User: How can a small protein grip a surface where greasy side chains, which favor burial, lie among acidic ones, which favor water? My target is a DUF835 domain-containing protein from a Candidatus Bathyarchaeota archaeon.

Target sequence: MSGATLLYGSRRRLIEAIKNLTPKLIITSDFNLAEASIQNDDLIHIYEDPLMLGWSLTIPQSISYIVIDLQGFTSLSRDLAVNTARRIVSIAKGLCIAGKTKLIILSPARARMDGFTAPALPVHSIDDEVINLEANSSATIHNPLKLKN

Starting 93-residue minibinder: SNYSPSDVTFIVEKEKGKITYRFNFSPGVKDPKEALLRLFERNLNAGAENASEEKKEKAEELIEEFKKLLEREDLSNEEAARHFAELYRRFRQ

Modelled complex:
């Protein structure tokens, strides 16, 4: 199994990137994202408190994609948000290996001082793919997420 | 040291274009109705951000309606969660 895929960008671009993935488990605090992206056979886990999330995470056997939306972590201080999100991603990676599922992480974008954009929560490892959905390149926009299953 | 209260879990399913909600509340959840209210407020305020004045007023009205519903002593957590979903759909219309 390859590493996770981290996508960053606006809510609209994140929804467009994942909505056709199925069967998927979506873990999010955002009801609009959930309803806009849900397909038949999908499951959605809506969290309120990201600090409690990792204690209840389970993966049904029929799921091909796990999508974790980090938007709800931005209510925490940056260090706590990053540390908490890294813990959750680590747990999810273990579950994805066991279940032969793909892990997709959704992050908001942030502007850097050098003018480039970056994930607001940089939780990816060196083995992970990172895709900027805010890029104005047509090549990047054409295929924001290339998942083969 | 290994206390692990379960989260409030909302399971959303779609069947033939109809979205249904099923909510699980673990015994360790301290105040599920307060969690529902915080989640409701967060989502309605986000949806009203940069929206018309009519949409902002609707968000405020629905938040107040949900708060009043949650004050009922006879309202179960499952009933509260179903009202959440109904009020949220009204907001989106």
């Amino acid at each position: 199994m390859s590493g996770a895929t981290l996508l960053y960008g606006s809510r609209r671009r994140l929804i467009e990137a994942i909505k056709n993935l199925t069967p998927k488990l979506i873990i999010t605090s955002d009801f609009n994202l959930a309803e806009a992206s849900i397909q038949n056979d999908d499951l959605i886990h809506i969290y309120e408190d990201p600090l409690m999330l990792g204690w209840s995470l389970t993966i049904p056997q029929s799921i091909s994609y796990i999508v974790i939306d980090l938007q709800g972590f931005t209510s925490l201080s940056r260090d706590l948000a990053v540390n908490t999100a890294r813990r959750i991603v680590s747990i999810a990676k273990g579950l994805c290996i066991a279940g032969k599922t793909k892990l997709i992480i959704l992050s908001p974008a942030r502007a850097r001082m050098d003018g480039f954009t970056a994930p607001a929560l940089p939780v990816h490892s060196i083995d992970d793919e990172v895709i900027n959905l805010e890029a104005n390149s047509s090549a990047t926009i054409h295929n924001p997420l290339k998942l083969k299953n | 040291s290994n206390y692990s209260p379960s989260d409030v879990t909302f399971i959303v399913e779609k069947e033939k274009g109809k979205i249904t909600y099923r909510f699980n509340f673990s015994p360790g959840v301290k105040d599920p109705k307060e969690a529902l209210l915080r989640l409701f407020e967060r989502n309605l305020n986000a949806g009203a951000e940069n929206a018309s004045e009519e949409k902002k007023e609707k968000a405020e009205e629905l938040i107040e309606e949900f708060k009043k519903l949650l004050e009922r002593e006879d309202l179960s957590n499952e009933e509260a969660a179903r009202h959440f979903a109904e009020l949220y759909r009204r907001f989106r219309q």

Model: The binder has to cover nonpolar groups without stranding charges. Its first strand lies along the target's L43 to I46, with other parts reaching target F31, E35 and E48. All structures and outcomes here are computational estimates, and none has been measured. Each step alters the binder and is compared with the reference, the best design so far.

User: In the start, F10 rests on target I46, and R38 forms a salt bridge with target E48. What do F10->Q and R38->W do?

Model: The pair is predicted to be damaging. No reliable pose emerges, so new contacts are unknown. Losing nonpolar cover, a charge pair or both could be responsible.

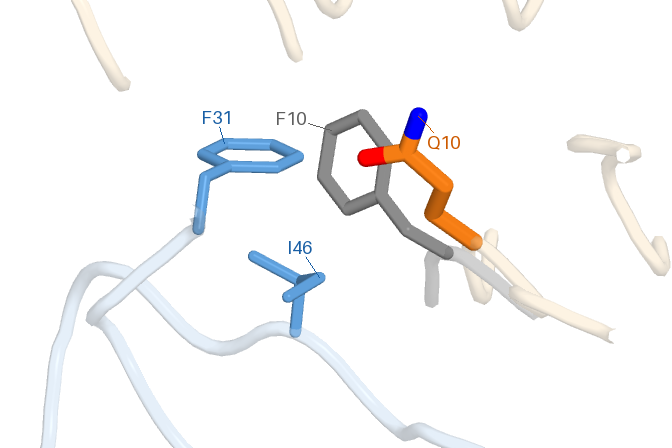
F10->Q beside target F31 and I46, with the old side chain gray, the new one orange and target residues blue. Each close-up shows one of several predicted models, with close polar atoms joined by dashes; a bond that most other predictions lack is treated as absent in the text.

User: R42 also pairs with target E48, while Y88 lies against target F31 and E35. What about R42->H with Y88->F?

Model: Predicted binding is reduced, and the placement is uncertain. Histidine is shorter and mostly neutral, so it probably replaces arginine poorly, though the missing tyrosine hydroxyl may also matter.

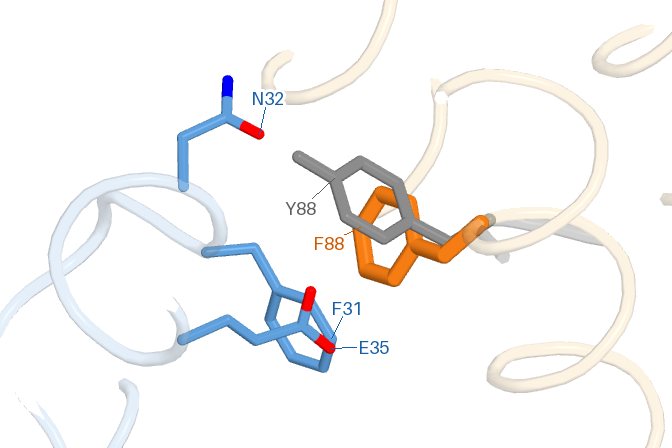
Y88->F, overlaid on the earlier pose, with target F31, N32 and E35.

User: On the second strand, I19 touches target E35 and I38, and Y21 touches target F31 and hydrogen-bonds to E35. How do I19->L and Y21->N fare?

Model: The calculation disfavors them and finds no dependable arrangement. Asparagine may be too short to cover the target's ring, but its effect cannot be separated from leucine's.

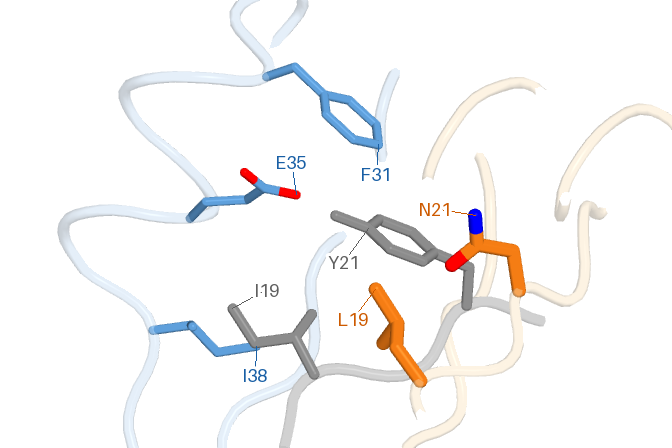
I19->L and Y21->N, overlaid on the earlier pose, near target F31, E35 and I38.

User: Next come F10->W, V12->Y, E13->Y and N43->F. F10 meets target I46, V12 meets target I38 and I44, and E13 grazes I38. N43 touches target F31 and hydrogen-bonds to the backbone there and at S29.

Model: This is expected to be a weaker binder, without a trustworthy pose. So many large rings may crowd the interface, and phenylalanine cannot make asparagine's side-chain hydrogen bonds.

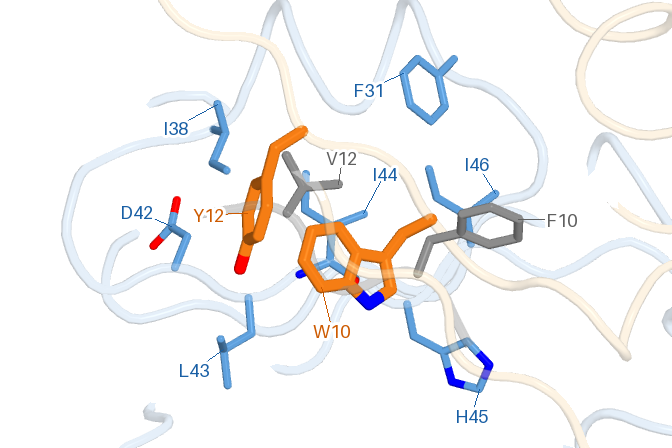
V12->Y and F10->W, overlaid on the earlier pose, with target F31, I38, I44 and I46.

User: What about F10->L and E13->A, at those same contacts with target I46 and I38?

Model: Predicted binding is improved, and this becomes the reference. The pose shifts: L10 touches target F31 and I46 and forms a backbone hydrogen bond with I46, while A13 makes only glancing contact. K14 gains a backbone bond to target D41, and I19 loses its contacts. Smaller side chains may let the strands pair more closely, and removing an acid may help too.

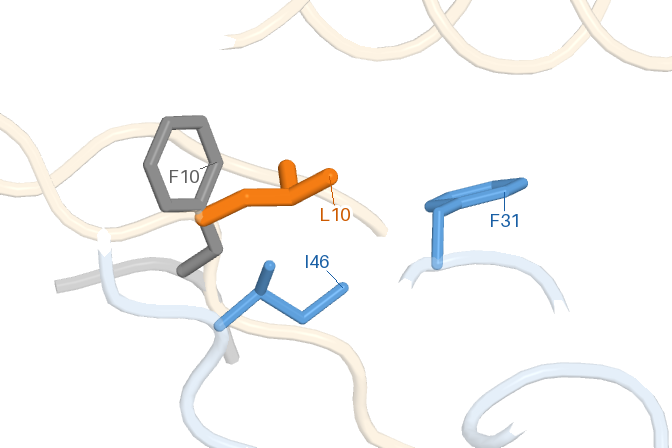
F10->L with target F31 and I46.

User: N2 has no lasting target contact, and L39 now leans on target E48. What happens with N2->E and L39->F?

Model: The combination is disfavored by the calculation. E2 stays unengaged and F39 still meets target E48, so the contacts offer no explanation.

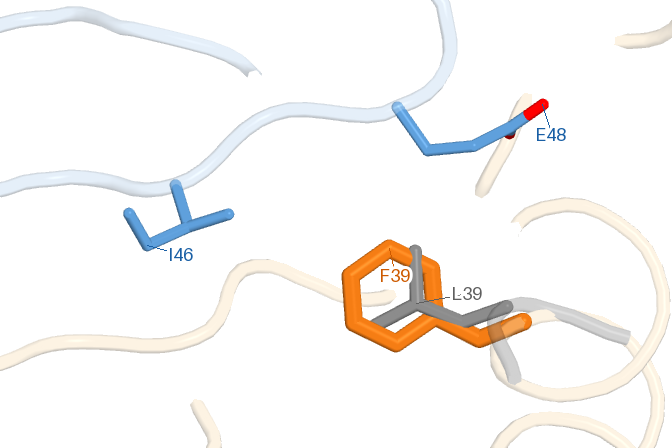
L39->F near target I46 and E48, with the old binder overlaid on the new pose.

User: T9 sits against target H45 and I46, and N43 bonds to the backbone of target S29 and F31. How about T9->R and N43->I?

Model: They are predicted to be severely damaging. R9 touches target H45 and S56 but leaves I46, and I43 touches target F31 without the hydrogen bonds. Y21 and R89 also lose their polar links to target E35. Leaving backbone groups without a partner is one plausible cost.

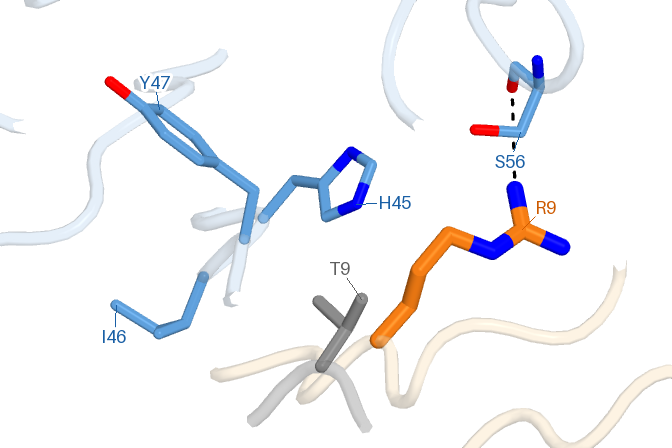
T9->R among target H45, I46, Y47 and S56.

User: Y88 contacts target F31 and N32, and R89 makes a salt bridge with target E35. What follows from Y88->E and R89->S?

Model: Predicted binding is greatly reduced. E88 still lies on target F31, S89 scarcely reaches E35, and Y21 loses its hold on both. Putting an acid on a nonpolar ring while removing a nearby positive charge probably suits this patch badly.

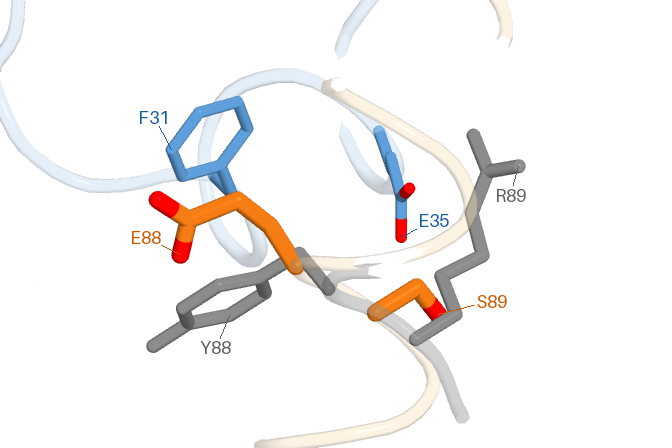
Y88->E and R89->S by target F31 and E35, with the old binder overlaid on the new pose.

User: Suppose L39->F, beside target E48, comes with E41->K, where the glutamate has no persistent contact?

Model: That is expected to be a stronger binder, and it becomes the reference. F39 spans target Y47 and E48, K41 remains free, and Y21 loses its bond to target E35. Since L39->F fares worse alongside N2->E, the accompanying substitution seems to matter. Added positive charge may suit this acidic surface even at a distance.

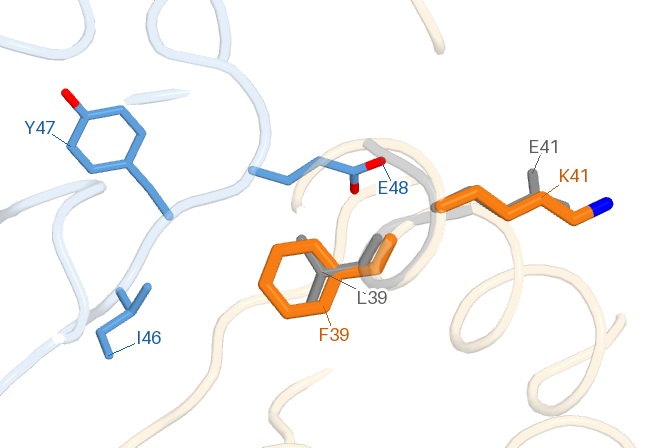
L39->F and E41->K with target I46, Y47 and E48, the old binder overlaid on the new pose.

User: In this reference, N43 only brushes target S29. What does N43->Q do alone?

Model: It is predicted to be advantageous and is carried forward. Q43 lightly touches target S29, F31, I46 and Y47. Elsewhere, D7 bonds to the backbone of target D49, and V8 pairs its backbone with target E48. The longer amide may help seat the strand, although its own contacts are faint.

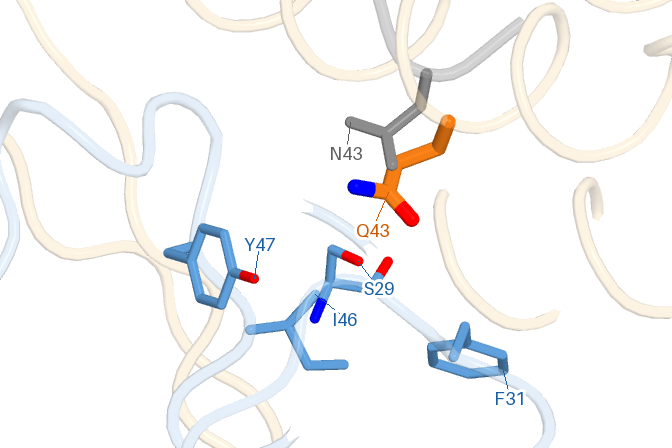
N43->Q surrounded by target S29, F31, I46 and Y47.

User: And R38->I, at the salt bridge to target E48?

Model: Predicted binding is reduced. I38 of the binder finds no stable partner, and the bonds from D7 and V8 disappear. This lone substitution suggests that the charge pair also steadies the neighboring strand.

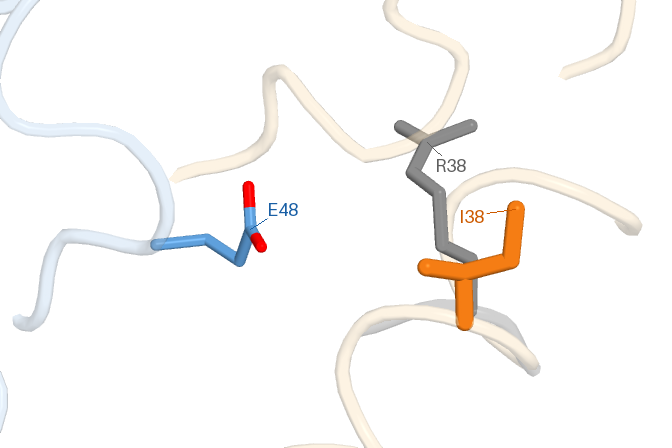
R38->I beside target E48.

User: Consider D7->W, V12->I, G17->E and Y88->M. D7 lies near the like charge of target E48, bonds to D49's backbone and touches M52. V12 touches target I38 and pairs with I44, G17's backbone bonds to target N40, and Y88 rests on target F31.

Model: The calculation favors this set, making it the reference. W7 covers target M52, W55 and S56. I12 meets target F31 and I44, keeping its backbone pairing. E17 adds a side-chain bond to target N40, and M88 stays on F31. More nonpolar burial and less repulsion probably outweigh lost bonds at binder positions 7 and 8, but no substitution can be credited alone.

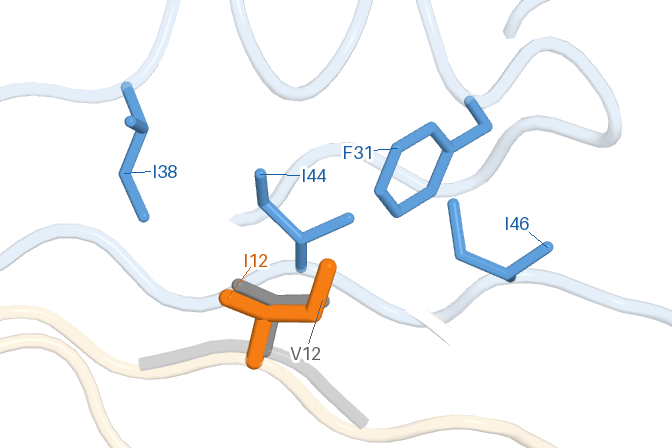
V12->I with target F31, I38, I44 and I46.

User: F39 now covers target I46 and E48, and M88 touches target F31. What of F39->Q with M88->Y?

Model: A much weaker binder is expected. Q39 hardly reaches target E48, while Y88 keeps contact with F31. The R38 salt bridge goes, as do hydrogen bonds from V8 and Q43. Earlier references accommodate tyrosine at 88, so lost nonpolar bulk at 39 is the likelier cause, though it is not isolated.

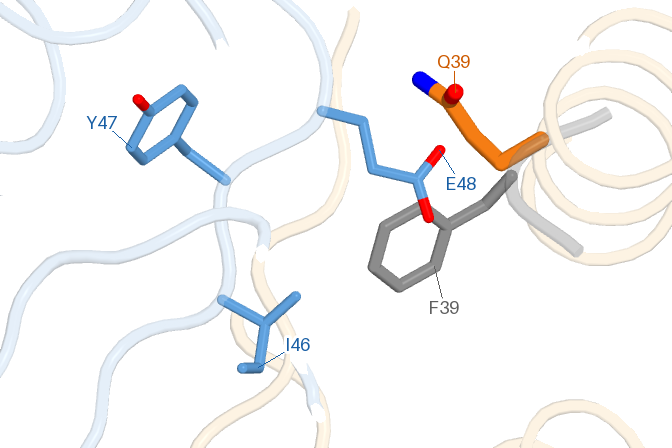
F39->Q near target I46, Y47 and E48.

User: V8's backbone bonds to target E48. K14 lies along target I38, Q39 and N40 and pairs with the D41 and D42 backbone. How do V8->P and K14->R fare?

Model: They are strongly disfavored by the calculation. P8 loses its bond, and R14 keeps the pairing but leaves target N40. P5 separates from target M52 and W55, and E17 loses its backbone bond to N40. Proline has no backbone NH and fits strands poorly, which may explain much of this.

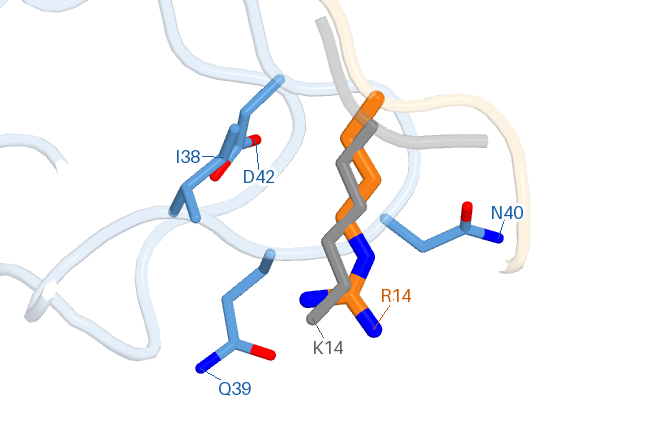
K14->R with target I38, Q39, N40 and D42.

User: L10 touches target F31 and I46, and R42 forms a salt bridge with target E48. What about L10->M and R42->Y?

Model: Predicted binding is reduced, so the reference stands. M10 preserves leucine's contacts, whereas Y42 touches target E48 without a charge pair. That loss is the more evident explanation, though R89 also leaves target F31.

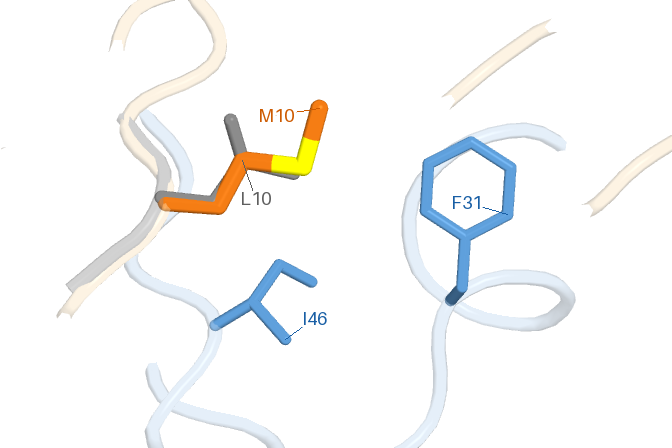
L10->M against target F31 and I46.

User: Which design is best overall?

Model: The one carrying D7->W, F10->L, V12->I, E13->A, G17->E, L39->F, E41->K, N43->Q and Y88->M. It has a confidently modelled interface and is expected to be a far stronger binder than the start.

Its sequence: SNYSPSWVTLIIAKEKEKITYRFNFSPGVKDPKEALLRFFKRQLNAGAENASEEKKEKAEELIEEFKKLLEREDLSNEEAARHFAELMRRFRQ

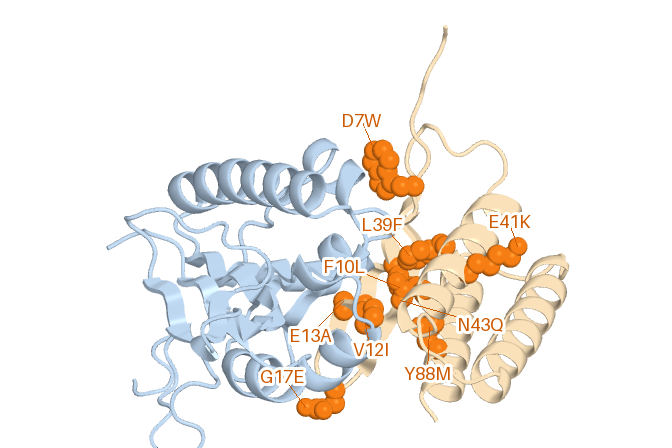
The whole final complex, with the target pale blue, the binder pale orange and side chains that differ from the start as orange spheres.

User: So what does this target want from a binder?

Model: The predictions favor a strand whose backbone pairs with target D41, D42, I44 and I46, with medium aliphatic side chains at binder positions 10 and 12 meeting target F31. Nonpolar cover also comes from binder W7 on target M52 and W55, F39 on target I46, and M88 on target F31.

Around that core, they favor arginines at binder 38 and 42 for target E48, and at 89 and 92 for target E35. Polar binder residues suit target S29 and N40, as Q43 and E17 illustrate.

They disfavor removing those tested arginines, proline at 8, large rings crowded along the pairing strand, a nonpolar residue at 43, glutamine at 39 and an acid at 88. Only N43->Q and R38->I appear alone, so the other preferences are less certain.